Student: The target is a Roadblock/LAMTOR2 domain-containing protein from Bacteria candidate phyla, possibly just one domain of it: MIKEILEKIMEISGVKGVEAITKDGLVIEKLFYENETSDVLGAMVAKINREMEMSIGRSTDTLPIFSTIYTNKHEVLFISKEKFIIVVLAEKNVNIGALIIQIKSVASQIQSQI

The starting design is an antibody Fv: VH: QVQLQESGPGLVKPSETLSLTCTVSGFSVSKAFWHWVRQAPGKGLEWLGVINSDGFEAYNTPFTSRLTISVDTSKNQFSLKLSSVTAADTAVYYCARLRSDDGLHWGQGTLVTVSS VL: EIVLTQSPDFQSVTPKEKVTITCRASQSITIFLHWYQQKPDQSPKLLIKHASELLSGIPSRFSGSGSGTDFTLTINSLEAEDAATYYCQQENIRSVTFGQGTKLEIK

Predicted structure:
């Protein structure tokens, strides 16, 4: 169910992995080409998201939060919903526009099933 | 060092099931996506499908009704079964890891001939 | 499904010449295209990943370029050992595709 929905994101060239995590950083479902990175990434994103929500988001207009972290080699994208976060790891040069659209679509689909 | 080695019968009769196993050494089969690719004599590379140990699988469209890929984590292996074979399924079969930060890895290939 | 179309299918070439092989994708794959060399009775060998990243141990006469839909493999001074079939490849979690191949022969 959730895993099948996450697969849609992996169809974009350059995506390395996707996961749904709880707001506390526990992995709900994941799909990574190399599985060892998902737990560390999820925990990091949950911490960043919590600080962002505490610092920025007292208004419903700031939720859900969509964020992108750019590094020299990778891009980390995440969208925060009320009960979960979708986290995506991608290569540099991924089609960012297509990826953002798919992340938003996947997040909406998962929310309708929870 | 990651190494992949195909094994299985080199001859299969028409209408029977072609069965191959890939043994992975130097890396856990549970940590990556694993592919089967084939090449008929004198022809190009044809992707067959992919699996991981978490239940993800996908097959090239012509093979969706005949092809099953499976993983055995206890033996560090993954396998291919292709049912209802014909002479058109005669090919060299490769197992491969086609996406990795460490590079790409291919087995040496094994020829499977479909003949009466 | 993303279709990769290579050109030419076959080329007979003289040593020391510059050779250009193209690969066109049916939709944009940004830079996520790979080039392989395959000699008779051998497994494919990766030459270039992500359109232009030359792998360690591959001679510098090989280079790759392109992004989006149009990609090129170049051999700047062909050597006899470069006679082989060359494939482009893209990957998607549900579908890996290869180009049809380009066979290079020495005149």
């Amino acid at each position: 169910m959730i895993k099948e929905i996450l697969e849609k994101i992996m169809e974009i060239s350059g995506v390395k992995g996707v996961e749904a995590i709880t707001k506390d950083g526990l992995v709900i479902e994941k799909l990574f080409y190399e599985n060892e990175t998902s737990d560390v990434l999820g925990a990091m994103v949950a911490k960043i998201n919590r600080e962002m929500e505490m610092s920025i988001g007292r208004s419903t207009d700031t939720l859900p939060i969509f964020s992108t972290i750019y590094t020299n080699k990778h891009e980390v994208l995440f969208i925060s919903k009320e009960k979960f976060i979708i986290v995506v790891l991608a290569e540099k040069n991924v089609n960012i526009g297509a990826l953002i659209i798919q992340i938003k679509s996947v997040a909406s689909q998962i929310q309708s099933q929870i | 060092q990651v190494q992949l080695q195909e094994s299985g019968p080199g001859l299969v009769k028409p209408s029977e099931t072609l069965s191959l196993t890939c043994t992975v050494s130097g890396f856990s089969v549970s940590k990556a996506f694993w592919h089967w690719v084939r090449q008929a004599p004198g022809k190009g590379l044809e992707w067959l499908g992919v699996i991981n140990s978490d239940g993800f699988e996908a097959y090239n469209t012509p093979f969706t009704s005949r092809l099953t890929i499976s993983v055995d984590t206890s033996k560090n292996q993954f396998s291919l079964k292709l049912s209802s074979v014909t002479a058109a399924d005669t090919a060299v079969y490769y197992c491969a890891r086609l996406r990795s930060d460490d590079g790409l890895h291919w087995g040496q290939g094994t020829l499977v001939t479909v003949s009466s | 499904e993303i279709v990769l179309t290579q050109s030419p299918d076959f080329q007979s070439v003289t040593p020391k010449e510059k050779v250009t092989i193209t690969c066109r994708a049916s939709q944009s794959i940004t830079i996520f295209l790979h080039w392989y060399q395959q000699k008779p009775d051998q497994s494919p060998k990766l030459l270039i990943k992500h359109a232009s990243e030359l792998l360690s141990g591959i001679p510098s006469r090989f280079s790759g370029s392109g992004s989006g839909t149009d990609f090129t493999l170049t051999i700047n001074s062909l050597e006899a050992e470069d006679a082989a079939t060359y494939y482009c490849q893209q990957e998607n979690i549900r579908s890996v595709t290869f180009g049809q191949g380009t066979k290079l022969e020495i005149k």

How does it sit on the target?

Tutor: Every structure and outcome here is a prediction, with no binding measurements behind it. Numbering runs sequentially along each chain, with HC and LC marking the binder's heavy and light chains. HC F33 and LC I93 rest against target L31 and Y33, while LC F32 covers a patch around target S13, G14 and V94. Salt bridges include HC K31 to target E36 and LC R94 to target E7 and E11.

Student: What does LC T30N do?

Tutor: LC T30, in CDR-L1, lies against target N95. The variant ranks far worse than the start. Its placement on the target is too uncertain for contacts to explain why.

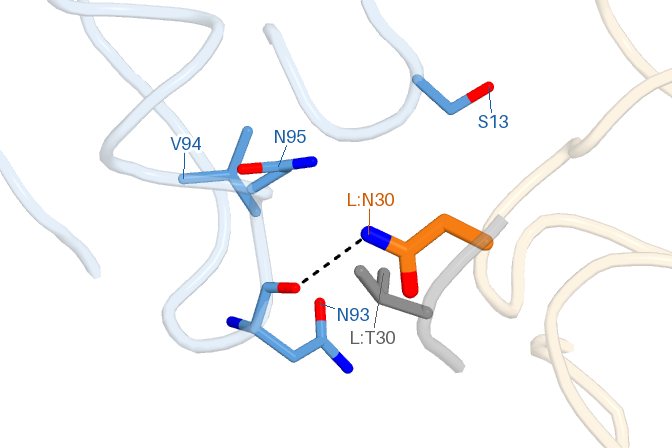
LC T30N is shown near target N93 and N95, with the old side chain gray, the new one orange and target residues blue. Only one of the repeated predictions is pictured each time, with dashes for its possible hydrogen bonds; the text follows the consensus of the predictions, so the two can differ.

Student: And LC E91M?

Tutor: LC E91, in CDR-L3, only grazes target S13. Predicted binding is stronger, and this becomes the running best. The methionine's backbone hydrogen-bonds to S13, although HC R97 loses its salt bridge to target E34. Removing a negative charge near a rather acidic surface may be what helps.

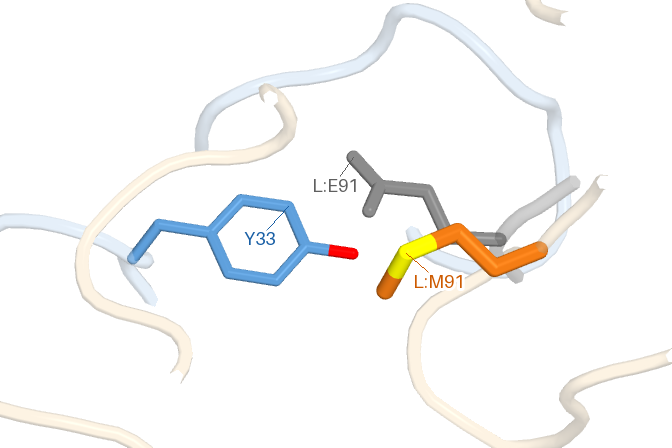
LC E91M is shown with target Y33.

Student: With that carried forward, what about HC S100M?

Tutor: This CDR-H3 serine lightly touches target K16, Y33 and E34. The variant ranks worse. Methionine reaches target G14 and Y33, but LC M91 and LC N92 lose hydrogen bonds to the target, so the extra bulk may shift the neighbouring loop.

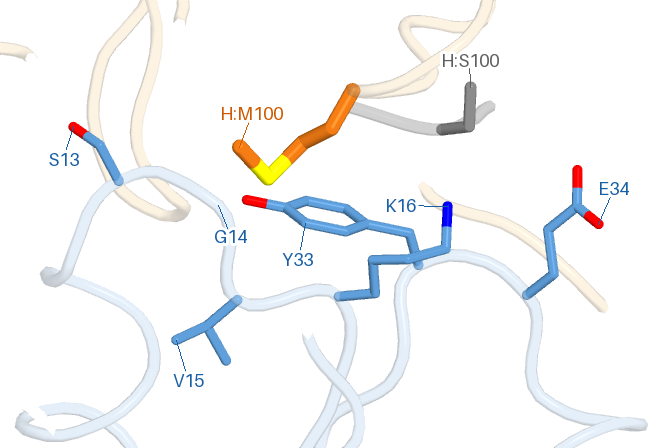
HC S100M is shown among target G14, K16, Y33 and E34.

Student: How does LC I93G fare?

Tutor: LC I93 sits against target M10 and Y33, and its backbone hydrogen-bonds to Y33. Predicted binding is far weaker with glycine, and no reliable bound arrangement emerges. The substitution probably both removes a hydrophobic anchor and loosens CDR-L3.

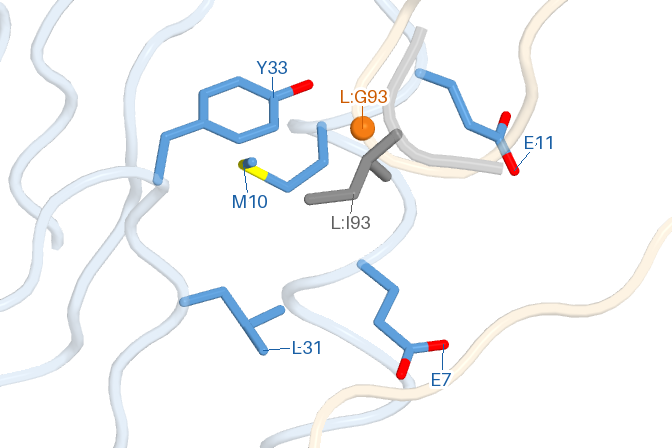
LC I93G is shown with target M10, L31 and Y33.

Student: What happens with HC F33R?

Tutor: The ring of HC F33, in CDR-H1, leans on target L31 and Y33. Arginine ranks worse. It keeps the Y33 contact and hydrogen-bonds to the backbone of target F32, but leaves L31, and the light chain loses hydrogen bonds too. A flexible, charged side chain seems a poor match for this largely nonpolar patch.

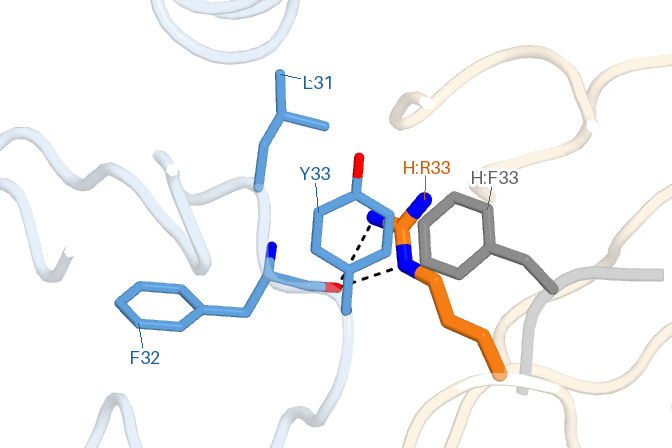
HC F33R is shown beside target L31, F32 and Y33.

Student: And LC H50R?

Tutor: LC H50, in CDR-L2, rests on target E91. Predicted binding is weaker. Despite its opposite charge, arginine hardly meets E91, perhaps because the compact ring fits where a longer side chain cannot. Salt bridges gained between CDR-H3 and target E34 do not make up the difference.

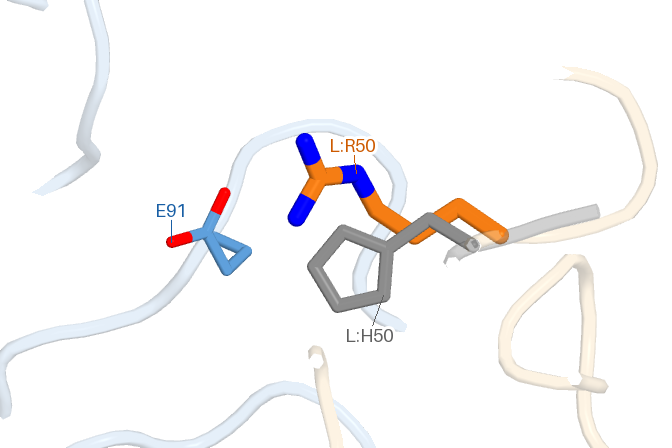
LC H50R is shown next to target E91.

Student: What does HC F56Y do?

Tutor: HC F56, in CDR-H2, lies across target E7 and L31. The ranking is about the same, so phenylalanine stays. Tyrosine touches the same residues, suggesting that the ring does the work and the hydroxyl adds little.

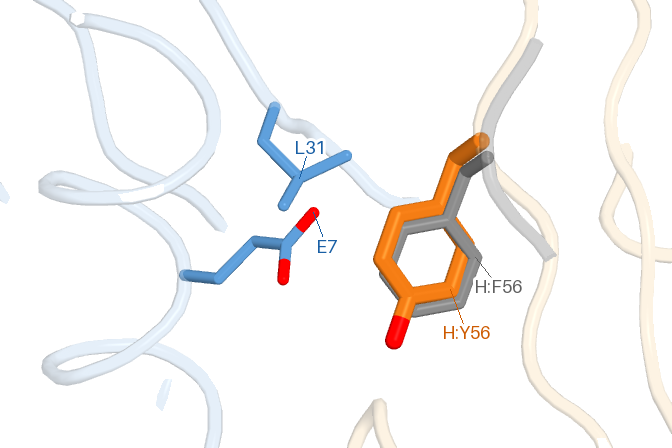
HC F56Y is shown with target E7 and L31.

Student: What about HC F33W?

Tutor: In the running best, HC F33 still contacts target L31 and Y33. Tryptophan ranks better and is carried forward. It keeps both contacts, spreads onto target F32 and hydrogen-bonds to that residue's backbone, though some polar contacts elsewhere drop out. Arginine also bonds to that backbone, so the likely advantage is having the donor on a broad aromatic ring.

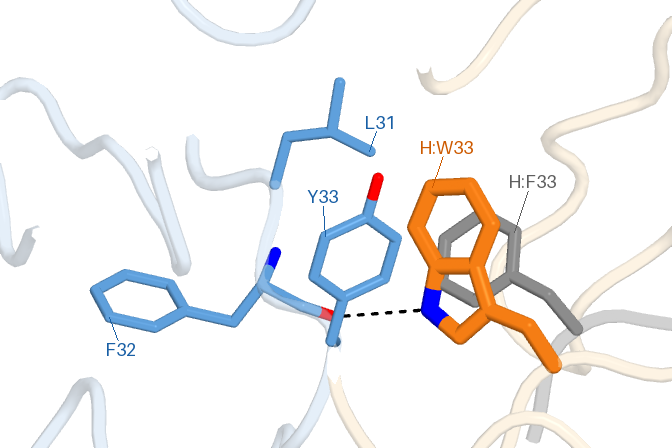
HC F33W is shown beside target L31, F32 and Y33.

Student: How does HC F56I compare?

Tutor: HC F56 now rests mainly on target E7. With isoleucine, predicted binding is far weaker. The new side chain touches both E7 and target L31, so its own contacts do not explain the drop. CDR-H3 contacts also rearrange, which may mean that a branched side chain seats the antibody differently from a flat ring.

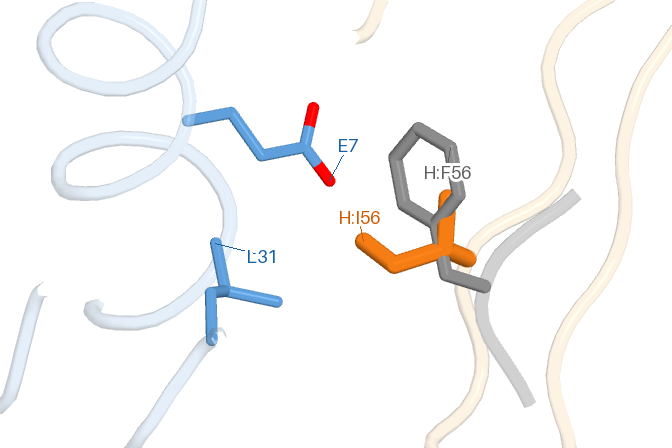
HC F56I is shown with target E7 and L31.

Student: And HC R99N?

Tutor: This CDR-H3 arginine lies along target E34 and forms a salt bridge with target E36. The ranking hardly moves, and the running best keeps arginine. Asparagine has no lasting contact, but HC K31 takes over the bridge to E36, which probably compensates.

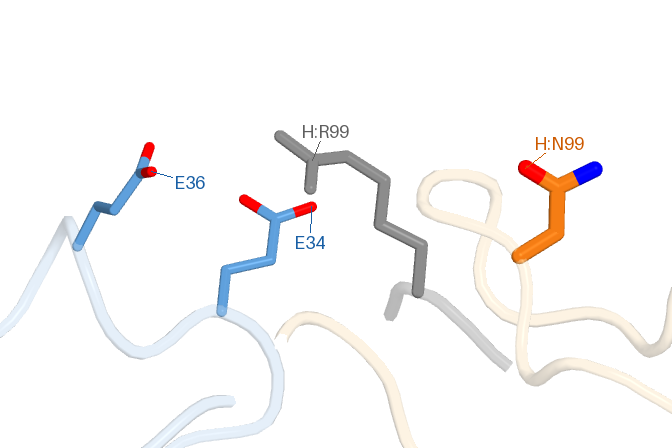
HC R99N is shown near target E34 and E36.

Student: What comes of HC D54N?

Tutor: HC D54, in CDR-H2, hydrogen-bonds to target N35. Predicted binding is essentially unchanged, and the substitution is not kept. Asparagine instead bonds through its backbone to target K3, and target E36 again switches from HC R99 to HC K31. These look like even trades.

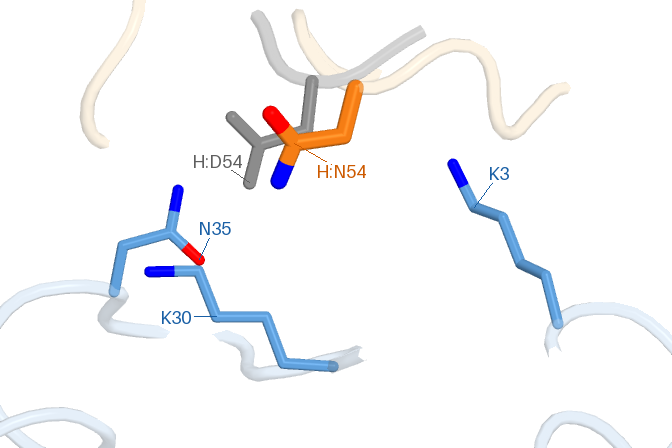
HC D54N is shown with target K3, K30 and N35.

Student: What about HC A32V?

Tutor: HC A32, in CDR-H1, just brushes target Y33. The variant ranks better and becomes the running best. Valine itself only skims target Y33 and E34, but the backbones of HC S30 and HC K31 now hydrogen-bond to target N35, and HC K31 pairs with target E36. Some polar contacts from the other heavy-chain loops disappear. Valine may act indirectly, by settling its loop against the target.

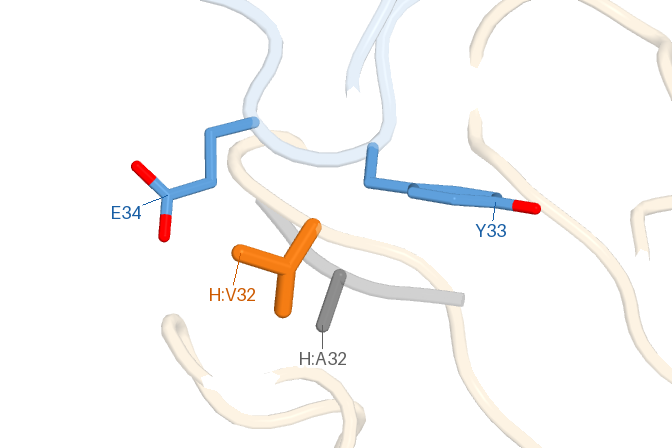
HC A32V is shown beside target Y33 and E34.

Student: How does HC D102F fare?

Tutor: HC D102, in CDR-H3, forms a salt bridge with target K16 but also sits near the like charge of target E91. Predicted binding is stronger, so phenylalanine is carried forward. Its ring nestles against target G14, V15, K16, Y33 and E91. Broad packing and relief from repulsion plausibly outweigh the lost bridge.

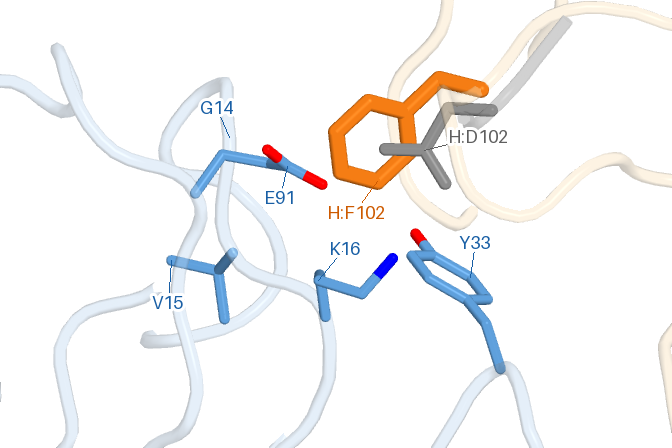
HC D102F is shown among target G14, V15, K16, Y33 and E91.

Student: And HC F102S, from there?

Tutor: That replaces the ring lying between target G14, K16, Y33 and their neighbours. Serine ranks worse and finds no stable partner on the target. Since it is also uncharged, the comparison suggests that the ring's packing matters beyond simply removing the aspartate's charge.

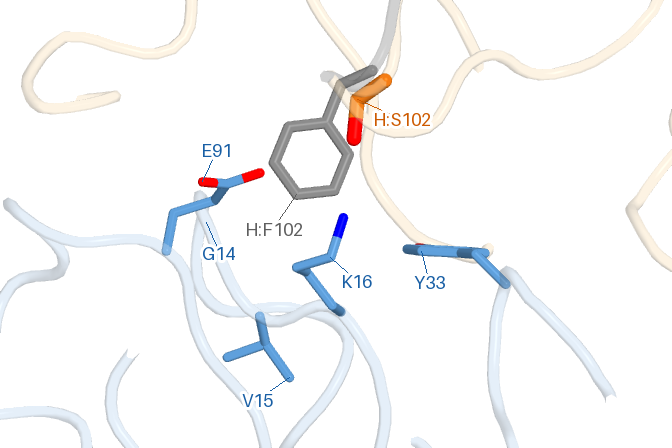
HC F102S is shown among target G14, V15, K16, Y33 and E91.

Student: What does LC I29L do?

Tutor: LC I29, in CDR-L1, has only a glancing contact with target S13. The variant ranks about level with the running best and is not kept. Leucine touches S13 just as lightly, so the change in branching probably matters little to the target.

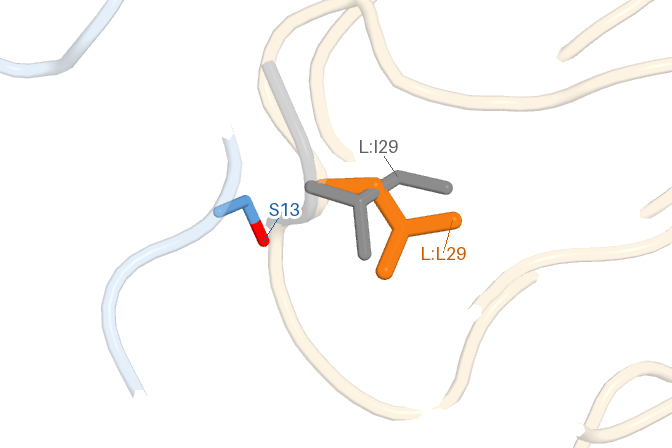
LC I29L is shown near target S13.

Student: And LC I29M?

Tutor: The starting point is the same isoleucine, at the edge of target S13. Predicted binding is again similar, and isoleucine remains. Methionine also only grazes S13, while LC H50 loses its contact with target E91. The position seems tolerant of similarly sized hydrophobic residues.

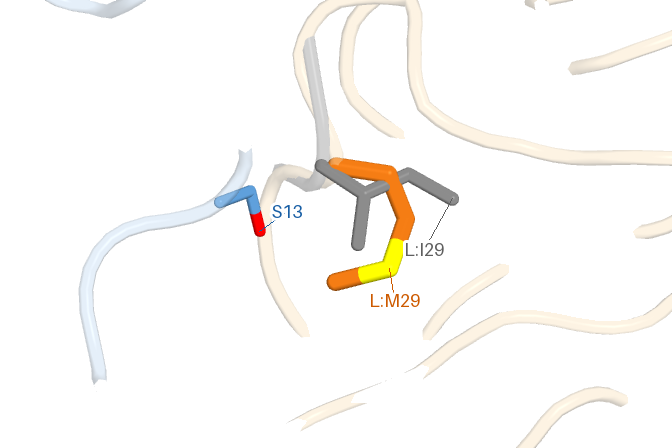
LC I29M is shown near target S13.

Student: What about HC F56Y in the present background?

Tutor: Here HC F56 makes only faint contact with target E7 and L31. The ranking shows no real change, so the running best stands. Tyrosine sits more closely on both, while the light chain gains some contacts and loses others, apparently to no net effect.

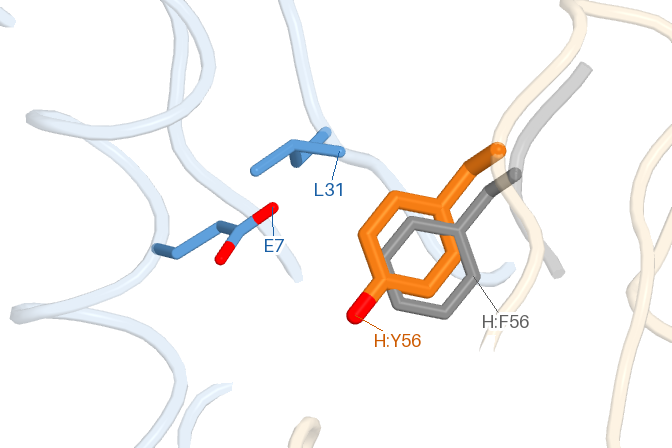
HC F56Y is shown with target E7 and L31.

Student: Which design is best overall?

Tutor: The one combining HC A32V/F33W/D102F with LC E91M. It ranks far better than the start, and its interface is predicted with confidence. Its sequence is: VH: QVQLQESGPGLVKPSETLSLTCTVSGFSVSKVWWHWVRQAPGKGLEWLGVINSDGFEAYNTPFTSRLTISVDTSKNQFSLKLSSVTAADTAVYYCARLRSDFGLHWGQGTLVTVSS VL: EIVLTQSPDFQSVTPKEKVTITCRASQSITIFLHWYQQKPDQSPKLLIKHASELLSGIPSRFSGSGSGTDFTLTINSLEAEDAATYYCQQMNIRSVTFGQGTKLEIK

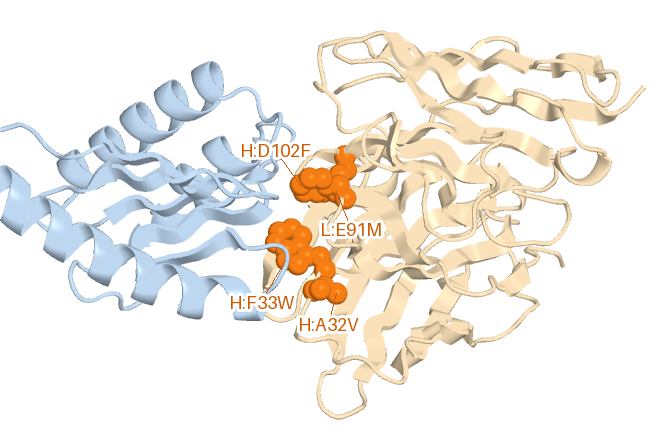
The whole final complex is shown with the target pale blue, the binder pale orange and the side chains that differ from the start as orange spheres.

Student: So what does this target want from a binder?

Tutor: The predictions favor hydrophobic and aromatic packing around target Y33. That means tryptophan at HC 33, which also hydrogen-bonds to the backbone of target F32, and phenylalanine at HC 102, against the target loop and strand at G14 to K16. They prefer methionine to glutamate at LC 91, which also meets Y33 in the final design, and valine to alanine at HC 32, where the neighbouring residues hold target N35 and E36.

They also favor keeping isoleucine at LC 93, threonine at LC 30, histidine at LC 50 and an aromatic ring, either phenylalanine or tyrosine, at HC 56. The packing of LC F32 and the salt bridges of HC K31 and LC R94 are part of the final interface, though no variant tests them directly. LC 29, HC 54 and HC 99 tolerate the substitutions tried.

The choices most to be avoided are glycine at LC 93, asparagine at LC 30 and isoleucine at HC 56, followed by arginine at HC 33 or LC 50, methionine at HC 100 and serine at HC 102. Although the site is rich in glutamates, neither added arginine helps, and the predictions lean toward nonpolar side chains that fit the local shape.